Designing a minibinder against RaiA

The binder covers the face of a β-sheet on RaiA, a ribosome-associated translation inhibitor from a Deltaproteobacteria bacterium. This surface mixes small polar, charged and aliphatic side chains, and the binder lays its second and third helices across it. All structures and effects on binding described here are computational predictions, not measurements.

Target sequence: MKLSVTFRHLETDRAVKQYIQEKVKKLEKYMMNPKEGHVVLSVEKFLHSAEMTMVGDGMTYISEGKDRDLYTAIDQMVEKMDRQIREKREKGKRKNLSQRRKKAKPVE

Starting binder: DELERLYREFARLARGRPEYRRLVRRFADFLRYRAEAGEPGEEEREQIEEEYPFMRRLARYLIRKLRNQ

Substitutions are always in the binder. Each trial is compared with the reference, meaning the best design so far.

Trial 1. R22F, E51S and L58F together underperform badly in silico, with no reliable bound structure. In the reference, binder Glu51 hydrogen-bonds to target Thr6 and pairs with target Arg8. Serine is shorter and uncharged, so it probably cannot do the same, though either new phenylalanine could also contribute.

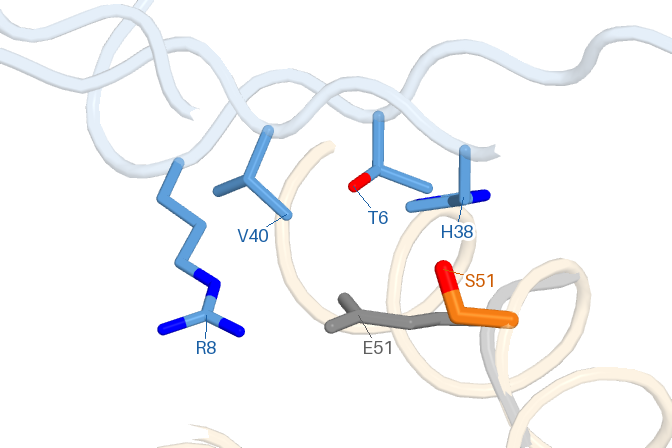
E51S overlaid on the reference pose, with the old side chain gray, the new one orange and target Thr6, Arg8, His38 and Val40 blue. The close-ups each come from a single predicted structure, whose polar contacts are dashed; only those that persist from model to model count as bonds in the text.

Trial 2. F30L, L58F and Y61R are predicted to be very damaging, and the binder finds no convincing placement. Binder Tyr61 had rested on target Val55 and hydrogen-bonded to the Gly58 backbone. L58F recurs from trial 1, so crowding near target Thr53 is one possible, unisolated cause.

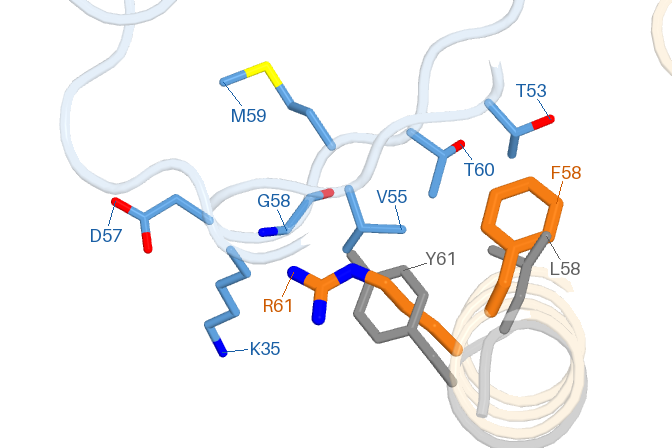
Y61R and L58F with target Thr53, Val55, Gly58 and Thr60.

Trial 3. With R22Q, L23I and E51R, the design is expected to be a much weaker binder, and its position becomes uncertain. Binder residues 22 and 23 had covered target Ile62 and Thr60. The likeliest problem is binder Arg51, which brings positive charge to target Arg8 in place of a salt bridge.

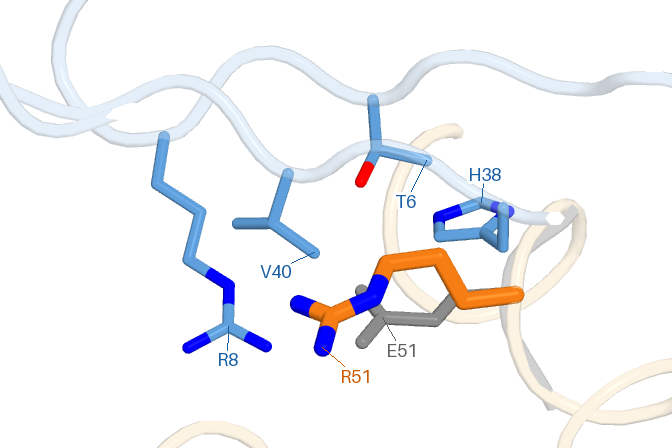
E51R overlaid on the reference pose near target Thr6, Arg8 and His38.

Trial 4. Y33N, E43I and F54L are expected to hurt severely, leaving no dependable model of the complex. The reference sets binder Tyr33 against target Arg8, and binder Phe54 over target Glu36, Gly37, His38 and Thr53. Both rings disappear together, so their effects cannot be separated.

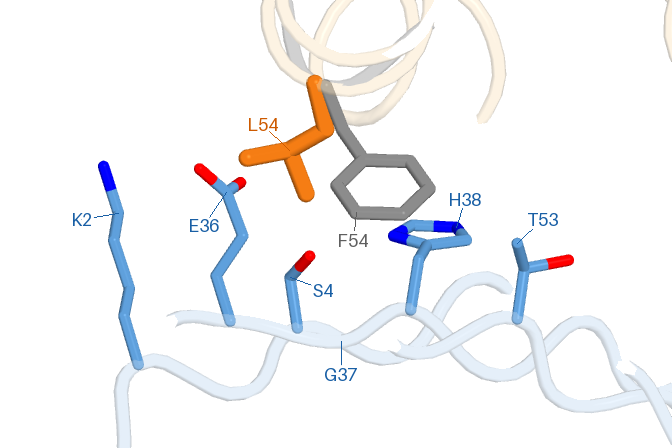
F54L overlaid on the reference pose near target Glu36, Gly37, His38 and Thr53.

Trial 5. F54S alone underperforms by a wide margin in silico, again without a settled binding mode. This isolates binder Phe54 as important. Target Gly37 has no side chain, which probably leaves a shallow hollow that a broad ring can cover and serine cannot.

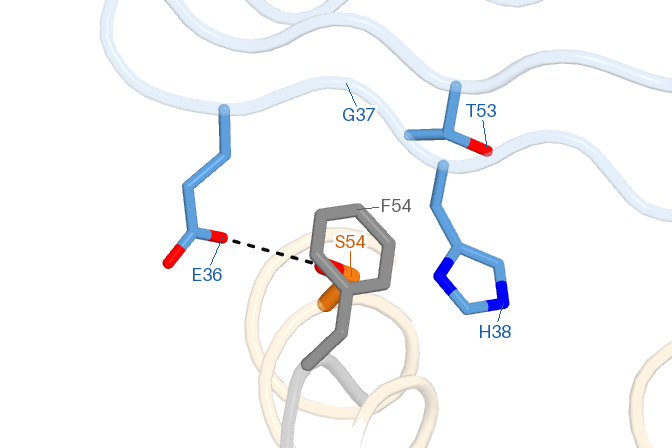
F54S with target Glu36, Gly37, His38 and Thr53.

Trial 6. Y33L, F54L and K65R are predicted to be highly damaging, and no trustworthy complex emerges. Binder Lys65 had hydrogen-bonded to the target Gly58 backbone, which arginine could in principle also do. As in trial 4, the loss of the aromatic rings is the more plausible cause.

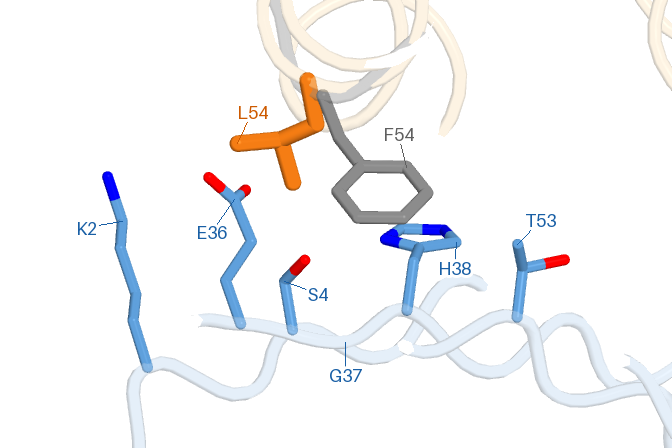
F54L overlaid on the reference pose beside target Gly37, His38 and Thr53.

Trial 7. With F27I, P53G and Y61R, the modelled interface improves, and this design becomes the reference. Binder Arg61 still lies against target Val55 but lacks the tyrosine's bond to the Gly58 backbone. Positions 27 and 53 make no lasting target contact before or after, so contacts do not explain the gain. Y61R was also in trial 2, and evidently does not spoil a design in every setting.

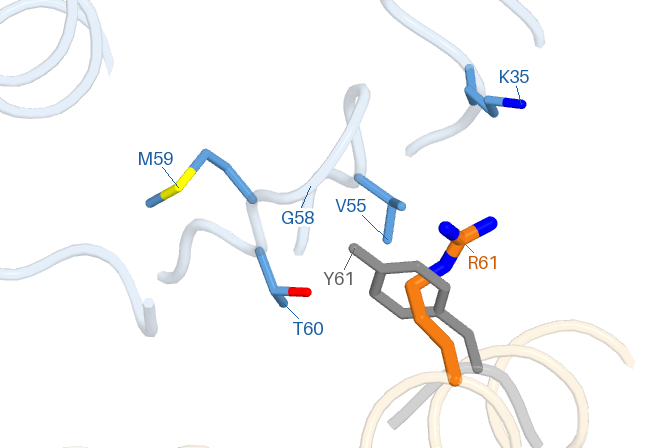
Y61R with target Lys35, Val55, Gly58 and Thr60.

Trial 8. E43D, Q47P and L62Y underperform in silico. Binder Tyr62 gains hydrogen bonds to target Thr60 and the Val107 backbone. However, binder Asp43 loses the bond to target Thr12, and Pro47 gives up glutamine's contacts with target Thr6 and the Phe7 backbone. Those losses, perhaps with a proline-distorted helix, seem to outweigh the gains.

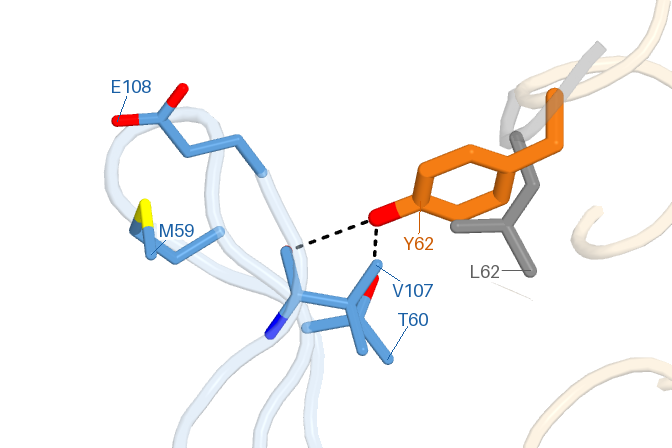
L62Y with target Thr60, Val107 and Glu108.

Trial 9. M55A is predicted to be advantageous and is carried into the reference. Neither side chain keeps contact with the target, and the only contact change is a lost salt bridge between binder Arg26 and target Glu51. Alanine favors helices, so the benefit may arise within the binder.

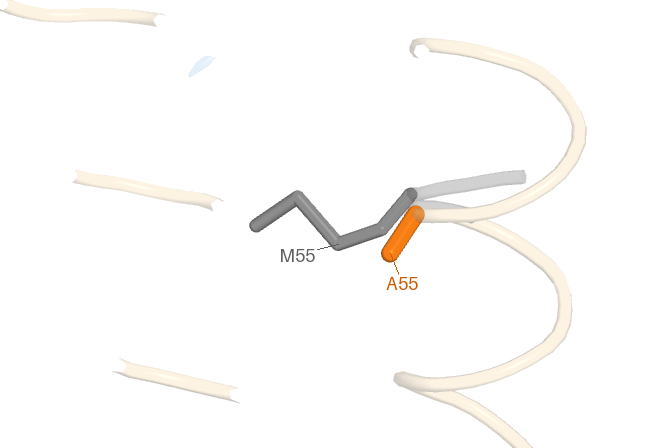
M55A, with no target residue close enough to be drawn.

Trial 10. The modelled interface deteriorates sharply with Y20H, E50S and R57Y. Binder residue 20 loses its contact with target Val107, and Ser50 only grazes target Ser4. Binder Tyr57 lies against target Glu36 and Val55 but cannot form arginine's salt bridge to Glu36. Any of these losses could matter.

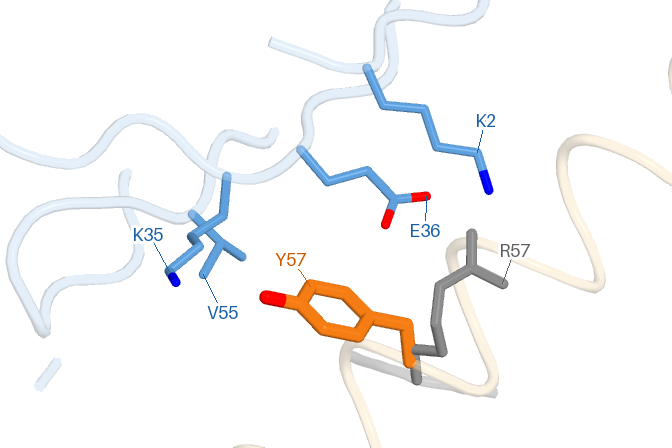
R57Y with target Lys2, Lys35, Glu36 and Val55.

Trial 11. Y33N, E51D and K65P are expected to hurt greatly. Binder Asp51 keeps the links to target Thr6 and Arg8, and Asn33 still touches Arg8, but the binder shifts position. Binder Pro65 loses lysine's contacts with target Gly58 and Glu108. The shorter acid may pull the helix out of place, or proline may disturb its end.

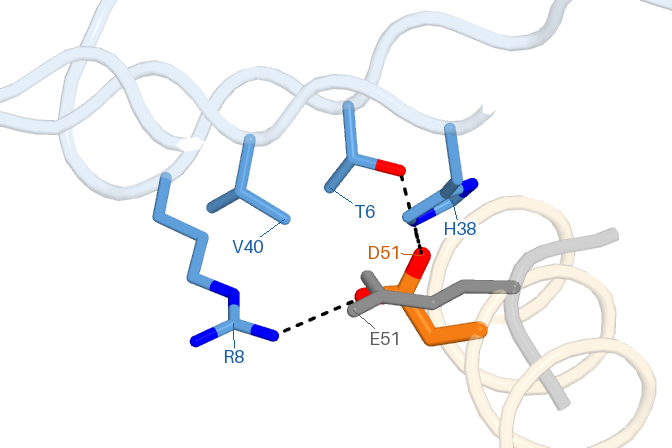
E51D with target Thr6, Arg8, His38 and Val40.

Trial 12. Q47R alone is expected to give a far weaker binder. Binder Gln47 lies on target Thr6 and hydrogen-bonds to the Phe7 backbone. Arginine bonds to target Thr12 instead, and binder Glu43 loses its hold there. Glutamine's length and neutral amide appear better matched to this strand.

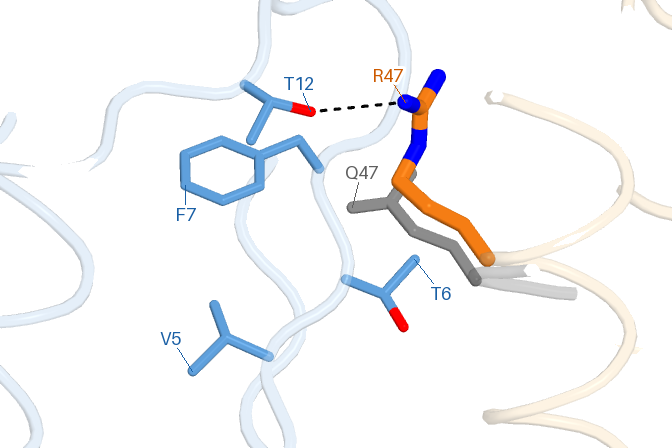
Q47R with target Thr6, Phe7 and Thr12.

Trial 13. R22L, R26L and E43D underperform heavily in silico. Both leucines still contact target Ile62, but binder Arg22's salt bridges to target Glu51 and Glu64 are gone. Binder Asp43 again fails to engage target Thr12. Hydrophobic contact apparently does not make up for these polar interactions.

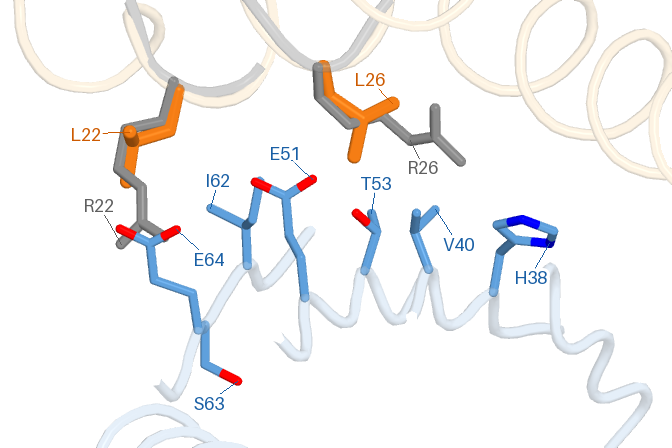
R22L and R26L with target Glu51, Ile62 and Glu64.

Trial 14. F30Q is predicted to be strongly damaging. Binder Phe30 only brushes target Arg8, whereas glutamine hydrogen-bonds to it. Elsewhere, binder Arg22 parts from target Glu64 and binder Glu43 from target Thr12. The phenylalanine may therefore serve mainly to hold the binder's helices in position.

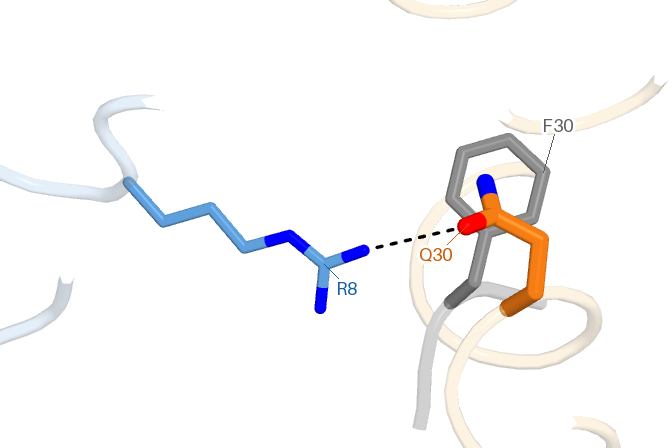
F30Q with target Arg8.

Trial 15. R25K, E43Q and F54Y are expected to hurt. Binder Tyr54 keeps the ring's packing and adds hydrogen bonds to target Thr53, but binder Leu58 loses contact with that threonine. Binder Gln43 lets go of target Thr12, while position 25 stays out of the interface. The hydroxyl's own effect remains unresolved.

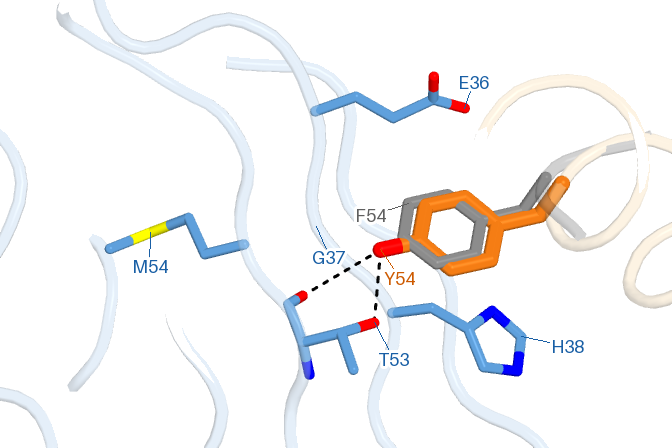
F54Y with target Glu36, Gly37, His38 and Thr53.

Trial 16. With R22L, Q47K and E51R, the modelled interface deteriorates greatly. Binder Leu22 forfeits the salt bridges, and Lys47 leaves target Thr6 and Phe7. Binder Arg51 touches target Thr6 and His38 but neither hydrogen-bonds to Thr6 nor pairs with Arg8. As in trials 3 and 12, added positive charge seems poorly suited here.

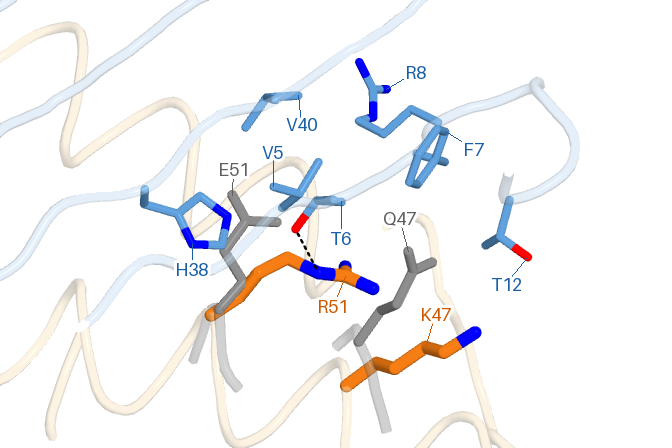
E51R and Q47K with target Thr6, Phe7, Arg8 and His38.

Trial 17. L62A underperforms in silico. Binder Leu62 makes only glancing contact with target Thr60 and Val107, and alanine makes none that lasts. Binder Arg22 and Arg26 also rearrange, leaving target Glu64 and Ile62 respectively while finding other hydrogen bonds. The leucine's bulk may help to seat the second helix.

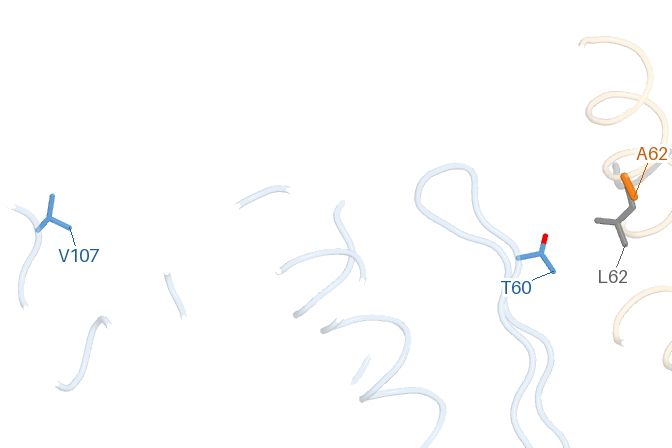
L62A with target Thr60 and Val107.

Trial 18. L58K is predicted to be severely damaging, and no reliable docked arrangement remains. Binder Leu58 sits against target Thr53, where lysine would probably bury an unpaired charge. Together with the L58F trials, this suggests a site that needs a moderately sized hydrophobic residue.

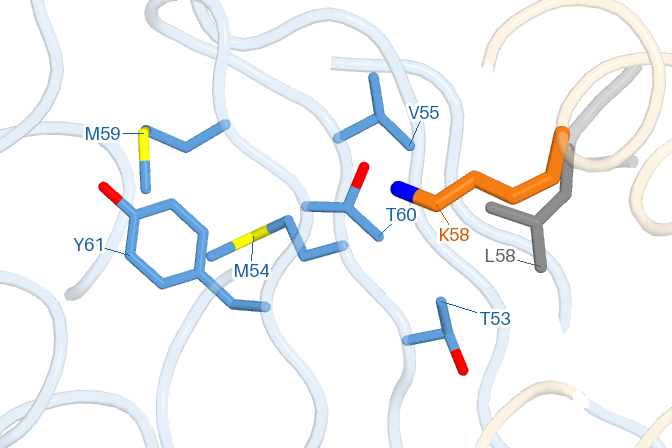
L58K overlaid on the reference pose near target Thr53, Val55 and Thr60.

Trial 19. R26S is predicted to be tolerated, with no clear change, so the reference stands. Binder Ser26 gives up contact with target Ile62, but hydrogen-bonds to target Glu51 and removes a positive charge near target Arg8. These effects may roughly cancel.

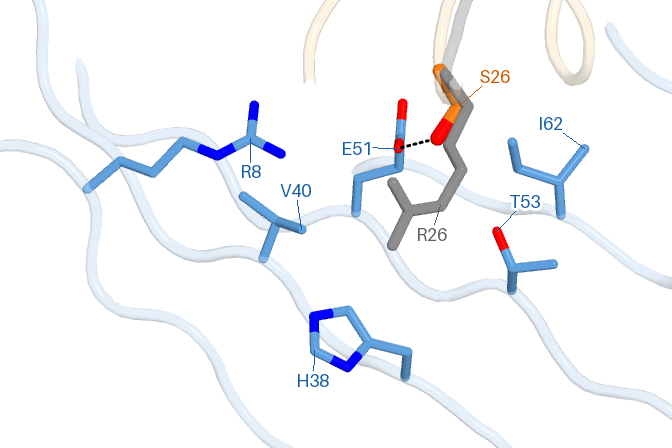
R26S with target Arg8, Glu51 and Ile62.

The best design overall comes from trial 9 and carries F27I, P53G, M55A and Y61R. It far outperforms the starting binder in silico, and its interface is confidently modelled.

Final binder: DELERLYREFARLARGRPEYRRLVRRIADFLRYRAEAGEPGEEEREQIEEEYGFARRLARRLIRKLRNQ

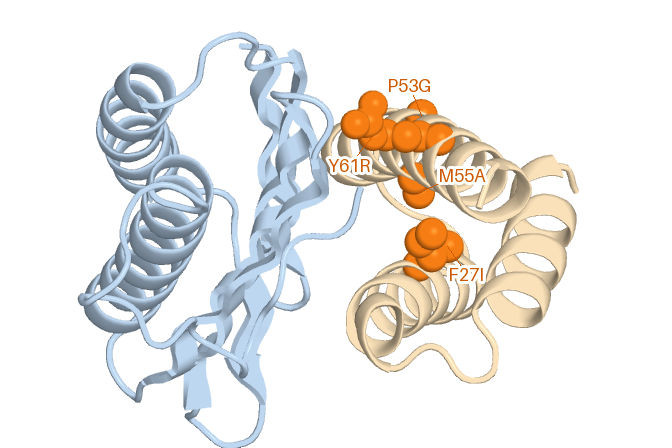
The final complex, with the target pale blue, the binder pale orange and the side chains that differ from the start as orange spheres.

For this target, the predictions favor a hydrophobic center on the binder's third helix, with Phe54 over target Gly37 and His38, and Leu58 against target Thr53. Beside it they favor binder Gln47 at the target Phe7 backbone. Evidence from combined substitutions also points to binder Glu51 for target Thr6 and Arg8, Glu43 for target Thr12, Arg22 for target Glu51 and Glu64, and Arg57 for target Glu36. Binder Phe30 and Leu62 appear worth keeping despite little direct contact, alanine is preferred to methionine at 55, and position 26 accepts serine.

The predictions argue against a small polar residue at binder position 54, lysine at 58, positive charge at 47 or 51, and probably proline at contact positions of the third helix. A new hydrogen bond is not expected to help when it costs established contacts elsewhere.